The starting design is an 84-residue minibinder that lays one of its β-strands against a strand of its target, a HIT domain-containing protein from Lactobacillaceae.

Target sequence: MTTSKQTNCPFCDKPANEILLSNYLAVAFNDIHPMAPGHMLIVPRRHCQTLFDATPEEQHAMMDLLSQAKQSLDVQLHPRGYQVFSHVGQIAGQRVDHAHIHLVPVA

Starting binder: RLKEEEVTILIEIYDKNGKLVKTKTLKRKSKVYEEPPEPGFIRQFPAEVKGKLYTVTIKIDLMSPELDKIAKEIEKNIEKIILQ

Predicted starting complex, target first:
């Protein structure tokens, strides 16, 4: 059974007041179903389906924002480490068809 | 395409408990993109001043290729800004 169609993208429609970090091509915000305190998502502003559909410039902007998010979480939470990953495709666990990187603090 | 505009730079300074303790607004002329995305530019970094740890958020309302440079200049001068 296929999943239902969505007419709107929850990441494209993320309210501006929920955006914690942003640059020219990417934004970052909290995951609404966090795996751990401070679980953030880094996504391109443009709707594209997977990390591999992002342009090199978009990927660079996402990595810059990932680094800034890690620095912020270091200060706020002092985690012992991080998980950084992206699920590419539904079979791999992707649930939203908008490219995103997970940044998950590990206490 | 770029146009000359005045950008508004909002600097928010939070203490270690997440409480907003200071706000500063600066204005600067910059070349900005004609259709800037929302939200604009939001950068965050830690700062330690006189043994106290702060989190600094820089929000710039328009998008410019100069924003990283501007943010780094603020970062270098953040101690002065916090102590004012």
């Amino acid at each position: 059974m296929t999943t239902s169609k969505q007419t709107n993208c929850p990441f494209c429609d993320k309210p501006a007041n929920e955006i914690l970090l942003s640059n020219y091509l990417a934004v970052a915000f909290n995951d609404i179903h966090p795996m751990a305190p401070g679980h953030m998502l880094i996504v391109p502003r443009r709707h594209c389906q997977t990390l591999f559909d992002a342009t090199p410039e978009e990927q660079h902007a996402m990595m810059d924002l990932l680094s800034q998010a890690k620095q912020s979480l270091d200060v706020q939470l002092h985690p012992r480490g991080y998980q950084v990953f992206s699920h590419v495709g539904q079979i791999a666990g992707q649930r939203v068809d908008h490219a995103h990187i997970h940044l998950v603090p590990v206490a | 395409r770029l146009k000359e505009e005045e950008v508004t730079i909002l600097i928010e300074i939070y203490d270690k408990n997440g409480k907003l303790v200071k706000t500063k607004t600066l204005k600067r002329k910059s070349k900005v993109y004609e259709e800037p995305p929302e939200p604009g530019f939001i950068r965050q970094f830690p700062a330690e001043v006189k043994g106290k740890l702060y989190t600094v958020t820089i929000k710039i309302d328009l998008m410019s290729p100069e924003l990283d440079k501007i943010a780094k200049e603020i970062e270098k001068n953040i101690e002065k800004i916090i102590l004012q």

At the center, binder I42 pairs backbone to backbone with target S22 and rests against target L21. The binder loop leading into this strand, P37 to G40, meets target A16, I19, S22 and R45. Farther along, binder R43, Q44 and P46, joined by L53 from the next strand, face the target's helix around Q68 to V75. Binder Y33, F41 and M63 gather around target N23 and Y24.

All the structures and changes in binding described here are computed, not measured. Each mutant is built on the running best, initially the starting design, and compared with it.

What does I42T do at the binder residue that touches target L21 and pairs with target S22?

Prediction: The mutant is predicted to bind far more weakly, and it cannot be placed reliably on the target. Threonine keeps the branched shape but is smaller and more polar, so it probably covers the target's leucine poorly.

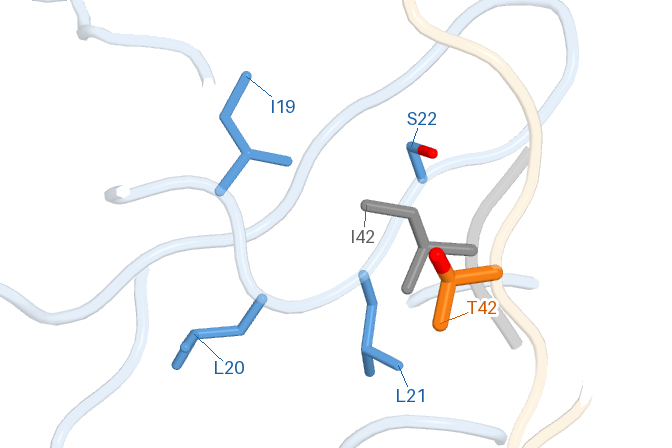
I42T beside target I19, L20, L21 and S22, with the old side chain in gray, the new one in orange and target residues in blue. Each close-up shows one of several predicted models, with close polar atoms joined by dashes; some don't hold up in repeat predictions, and the text doesn't count them.

Binder Q44 hydrogen-bonds to target S72 and Q76. What happens with Q44R?

Prediction: Predicted affinity increases greatly, and this becomes the running best. R44 trades those bonds for a backbone hydrogen bond with target Q68. Elsewhere, binder Y33 gains a hydrogen bond to target Y24, binder P65 settles against that same ring, and binder E38 meets target A16. The longer side chain may let the whole binder seat better.

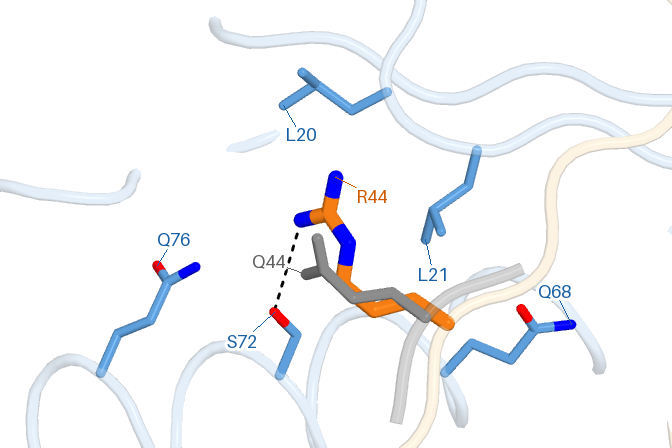
Q44R with target L20, L21, Q68, S72 and Q76.

How about K31P, at a position in the binder's second strand with no lasting target contact?

Prediction: This mutation is predicted to weaken binding. P31 also stays clear of the target, and binder E38 loses touch with target A16. Proline lacks a backbone NH and may distort the strand.

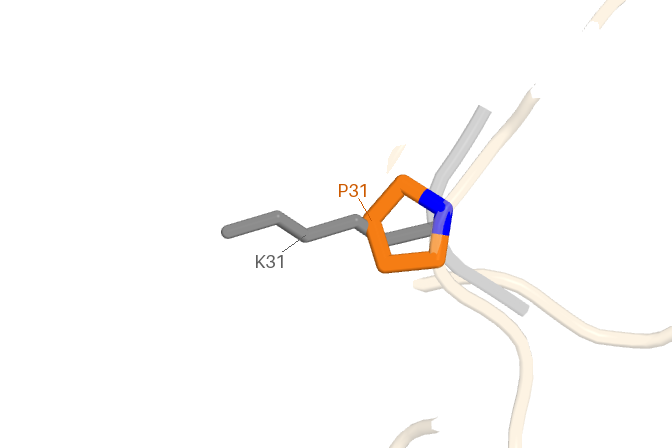
K31P, with no target residue near enough to show.

Binder R43 lies against target Q68. What comes of R43F?

Prediction: Predicted affinity decreases sharply, and no dependable bound arrangement emerges. A rigid, nonpolar ring probably suits this polar part of the target's helix less well than a flexible, charged arginine.

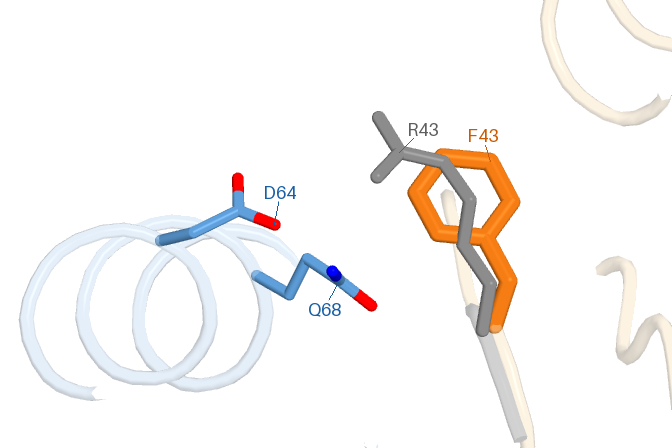
R43F laid onto the earlier design's pose, near target D64 and Q68.

What if G40F adds a side chain to the binder glycine whose backbone hydrogen-bonds to target S22?

Prediction: The change is predicted to diminish binding greatly, leaving the binder's placement uncertain. The loop may need glycine's small size or its unusual freedom to bend.

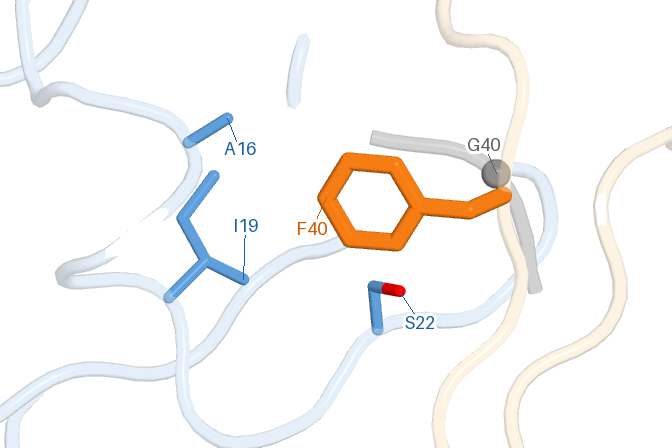
G40F with target A16, I19 and S22.

In the same loop, binder P37 leans on target R45. How does P37Y fare?

Prediction: It is predicted to bind much more weakly. Y37 still meets target R45 and adds a hydrogen bond to the backbone of target M1, while binder P46 gains contact with target Q71. However, target Y24 loses its hydrogen bond to binder Y33 and its contact with binder P65, and binder P39 leaves target A16. Proline's stiffness may be what holds the loop in position.

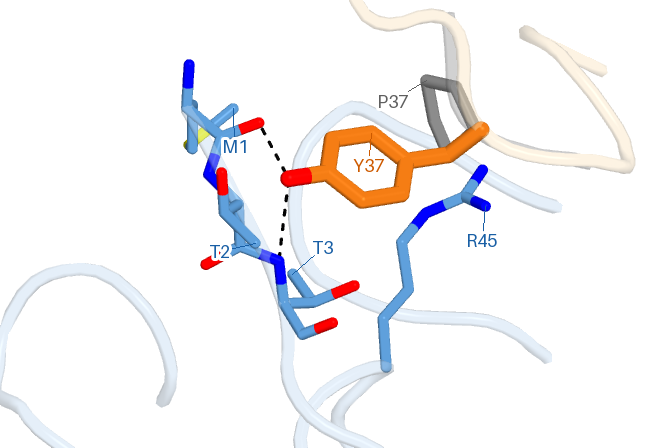
P37Y with target M1, T2, T3 and R45.

Binder P39 touches target A16 and I19 and makes a backbone hydrogen bond to target R45, while binder I42 sits at target L21 and S22. What does P39T/I42H do?

Prediction: The pair is predicted to weaken binding severely, with no clear docking position. Both mutations put polar groups at nonpolar contacts, a plausible cause, though their effects cannot be separated.

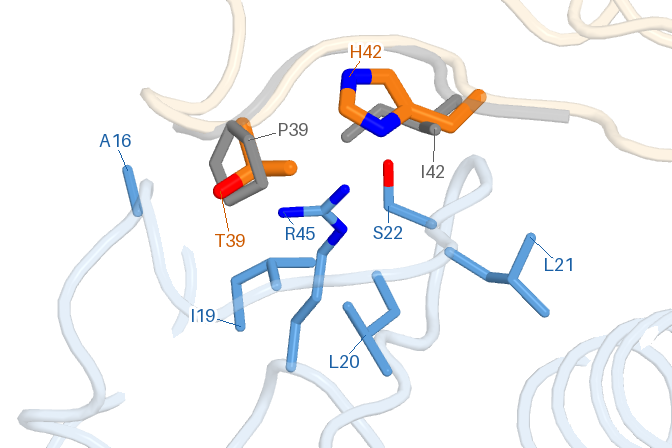
P39T/I42H with target A16, I19, L21, S22 and R45.

Binder K50 sits in a loop and makes no consistent contact with the target. What follows from K50G?

Prediction: There is a large decrease in predicted affinity. G50 makes no consistent contact either, but binder E38 and P65 come away from target A16 and Y24, respectively. Glycine might loosen the fold, although the contacts offer no direct explanation.

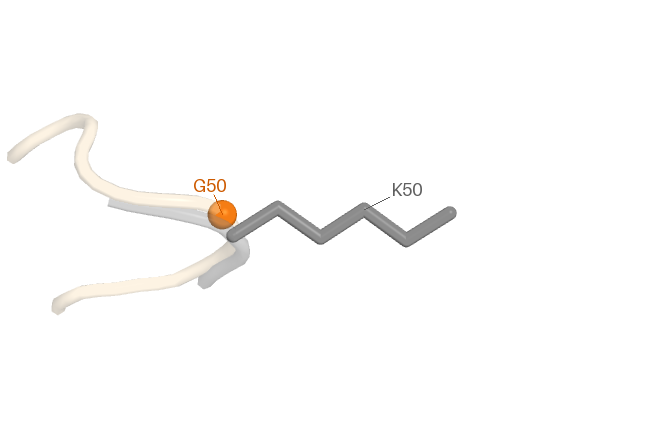
K50G, with the old binder laid onto the new pose and no target residue close enough to draw.

What happens when P37D puts an acid in place of the binder proline that rests on target R45?

Prediction: The mutant is predicted to bind far more weakly, and its position on the target is unresolved. Aspartate could in principle pair with arginine, but the loop shape set by proline seems to matter more.

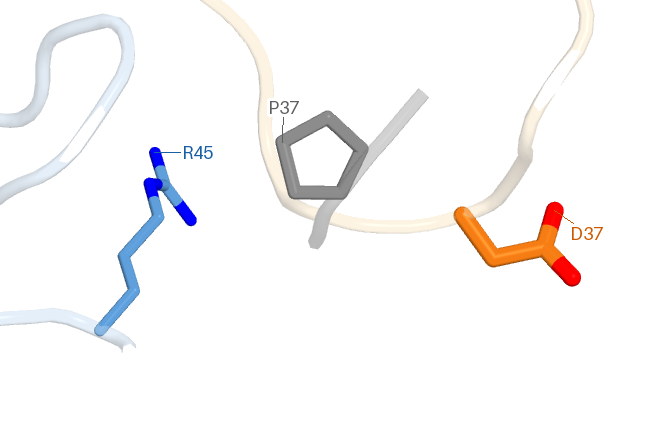
P37D laid onto the earlier design's pose, beside target R45.

And P37Q, which replaces that proline with a neutral amide next to target R45?

Prediction: Predicted affinity decreases. Q37 stays against target R45 and hydrogen-bonds to the backbone of target Y24, yet binder P39 loses target A16 and binder P65 loses target Y24. As with tyrosine, a new hydrogen bond apparently cannot make up for disturbed packing.

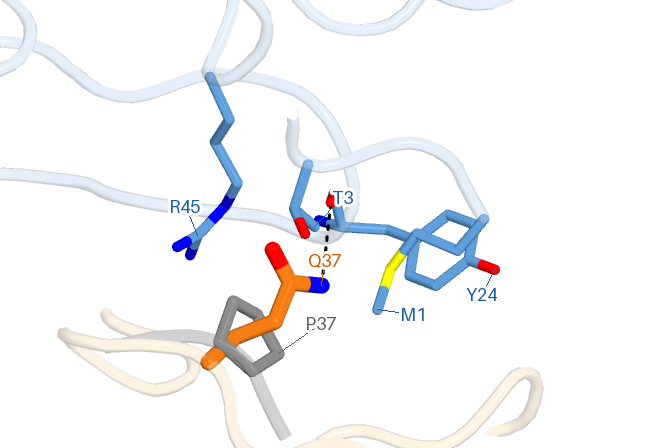
P37Q with target M1, T3, Y24 and R45.

What does the charge reversal E12K do in the binder's first strand, where E12 has no regular partner on the target?

Prediction: It is predicted to diminish binding. K12 finds no partner either. Binder E38 swaps its contact with target A16 for a backbone hydrogen bond to target R45, and binder P46 reaches target Q71, but binder Y33 and R44 lose their hydrogen bonds to target Y24 and Q68. The effect looks indirect, and its cause is unclear.

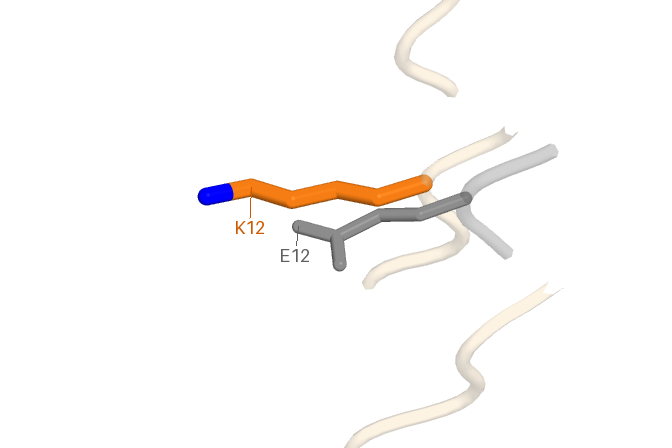
E12K, with no target residue within drawing range.

Binder G40 makes a backbone hydrogen bond to target S22, and binder D68 sits near the similarly negative target D64. What is the effect of G40W/D68H?

Prediction: Together they are predicted to weaken binding greatly, and no trustworthy complex results. Given G40F, the bulky tryptophan is the likelier cause. Whether relieving the charge repulsion would help on its own is unknown.

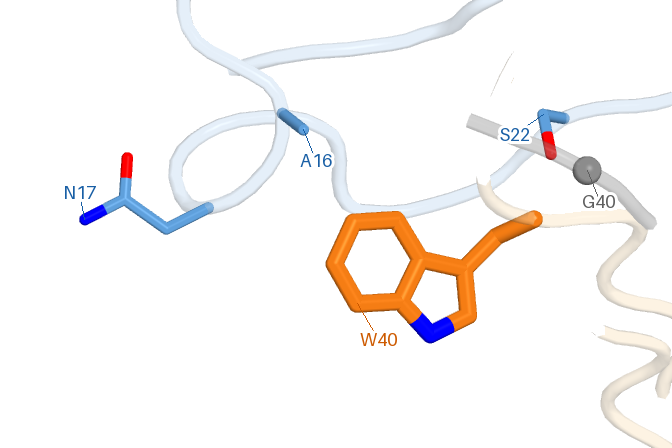
G40W with target A16, N17 and S22.

How does P39H/I42M fare, changing both the binder proline at target A16, I19 and R45 and the binder isoleucine at target L21 and S22?

Prediction: Predicted affinity decreases steeply, and the binder has no well-defined placement. Methionine is still hydrophobic, so shape may matter at this position, but the histidine could equally account for the loss.

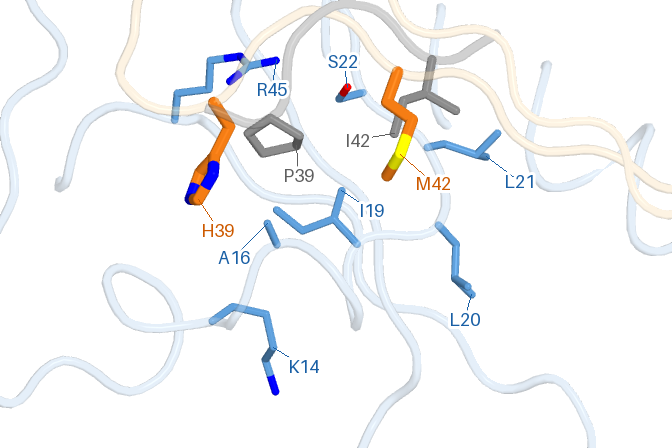
P39H/I42M with target A16, I19, L21, S22 and R45.

In the running best, binder S30 has no stable target contact and binder F41 only grazes target S22. What does S30A/F41Y bring?

Prediction: This mutant is predicted to bind more tightly and becomes the running best. Y41 lies against target N23, while A30 stays out of the interface. Binder E38 gives up target A16 for a backbone hydrogen bond to target R45. Tyrosine may suit the polar asparagine better, but neither mutation can be credited alone.

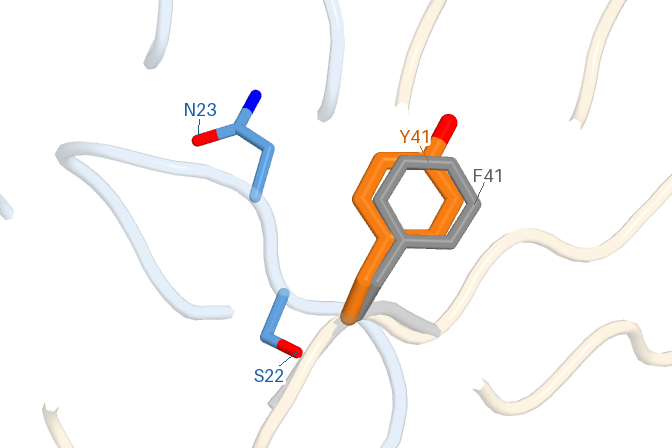
F41Y with target S22 and N23.

Binder L53 presses against V75 on the target's helix. What about L53A?

Prediction: The mutation is predicted to weaken binding. A53 no longer reaches the target, and binder P65 loses target Y24, although binder G40 gains a backbone hydrogen bond to target R45. Leucine's length is probably needed to cover the nonpolar valine.

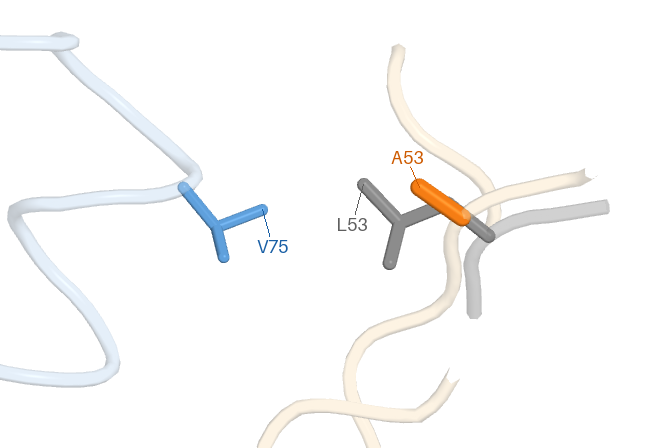
L53A with target V75.

What happens when I42V trims one carbon from the binder residue at target L21 and S22?

Prediction: The mutant is predicted to bind much more weakly. V42 keeps both the contact with target L21 and the backbone bonds to target S22. Binder G40 gains a backbone hydrogen bond to target R45, but binder P39 and P65 slip off target A16 and Y24. Isoleucine's exact shape may determine how the surrounding interface sits, which would fit the other replacements here too.

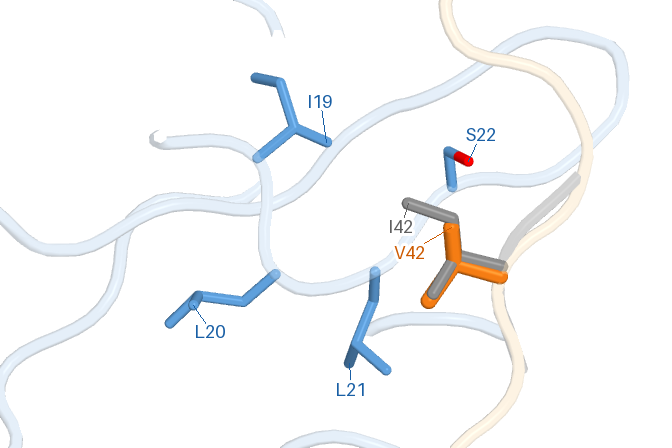
I42V with target I19, L20, L21 and S22.

Binder Y33 both touches and hydrogen-bonds to target Y24. What does Y33M do?

Prediction: It is predicted to boost binding and is carried forward in the running best. M33 stays against target Y24 without the hydrogen bond, and binder E38 loses its backbone bond to target R45. A flexible methionine may fit the ring better, though the contacts alone do not explain the gain.

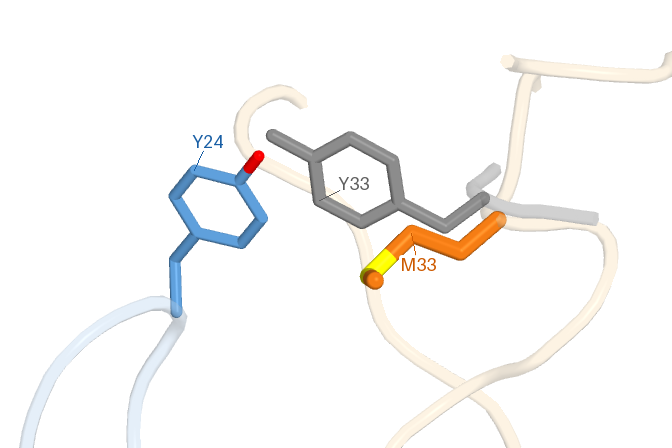
Y33M with target Y24.

Binder M63 lies across target N23 and Y24. How does M63Q compare?

Prediction: Predicted affinity decreases. Q63 keeps those contacts and adds hydrogen bonds to target S22 and the backbone of target N23 and Y24. Binder E38 and P39 gain backbone bonds to target R45 and S22, respectively, while binder I42 trades a hydrogen bond to target S22 for packing, with its strand pairing intact. Burying an amide means stripping away its water, a cost the new bonds may not repay.

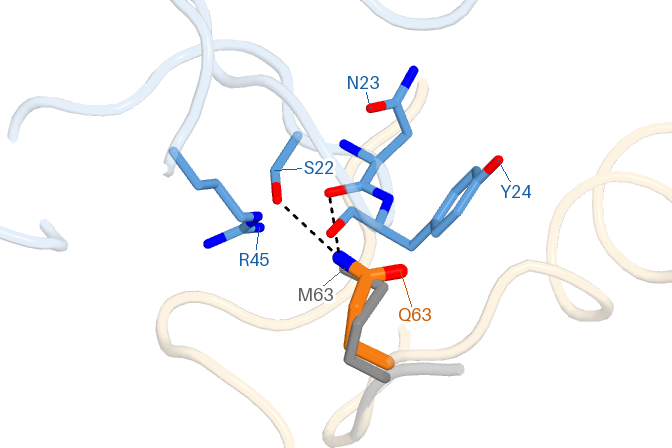
M63Q with target S22, N23, Y24 and R45.

Binder S64 just brushes target Y24. What is the result of S64T?

Prediction: The change is predicted to diminish binding greatly. T64 has no persistent target contact, and binder G40 gains a backbone hydrogen bond to target R45. These shifts do not explain so large a loss. Perhaps the branched side chain disturbs the turn into the binder's helix.

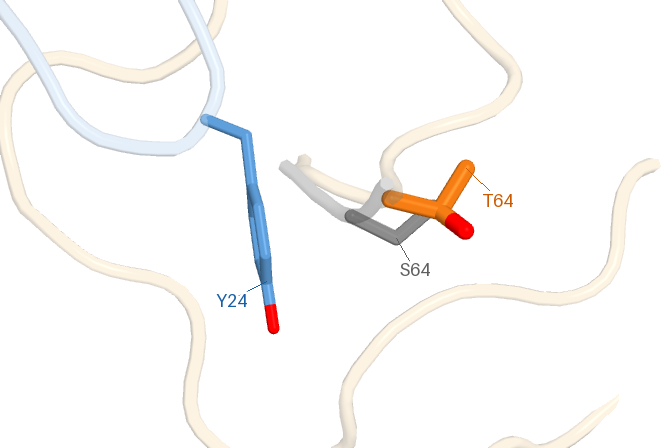
S64T with target Y24.

The best design overall is S30A/Y33M/F41Y/Q44R. It is predicted to bind far more tightly than the starting design, and its interface is modelled with confidence.

Final binder: RLKEEEVTILIEIYDKNGKLVKTKTLKRKAKVMEEPPEPGYIRRFPAEVKGKLYTVTIKIDLMSPELDKIAKEIEKNIEKIILQ

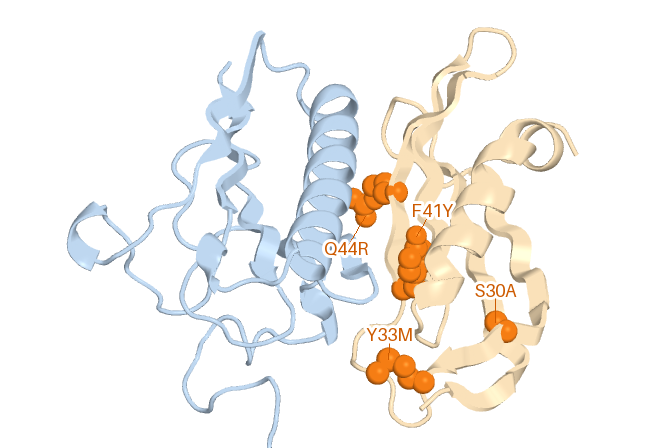
The whole final complex, with the target in pale blue, the binder in pale orange and the side chains that differ from the start as orange spheres.

So what does this target want from a binder? The predictions favor a strand paired with target S22, with isoleucine at binder position 42 against target L21. Even valine is a poor substitute. They also favor a compact loop ahead of that strand, with binder P37 against target R45 and glycine at binder position 40. Binder P39, over target A16 and I19, looks worth keeping, though it is only ever changed together with I42.

Along the target's helix, the predictions favor long side chains. Arginines at binder positions 43 and 44 meet target Q68, and R43 forms a salt bridge with target D64 in the final model. Binder P46 rests on target Q71, and binder L53 reaches target V75 where alanine cannot. Around target N23 and Y24, they favor flexible, nonpolar packing over added hydrogen bonds, with methionine at binder positions 33 and 63. Binder Y41 joins this patch, though its support comes only in combination with S30A.

On the binder, the predictions argue against bulk at position 40, replacing P37 or I42, phenylalanine at 43 and glutamine at 63. They also call for care at positions that scarcely meet the target, since E12K, K31P, K50G and S64T all decrease predicted affinity.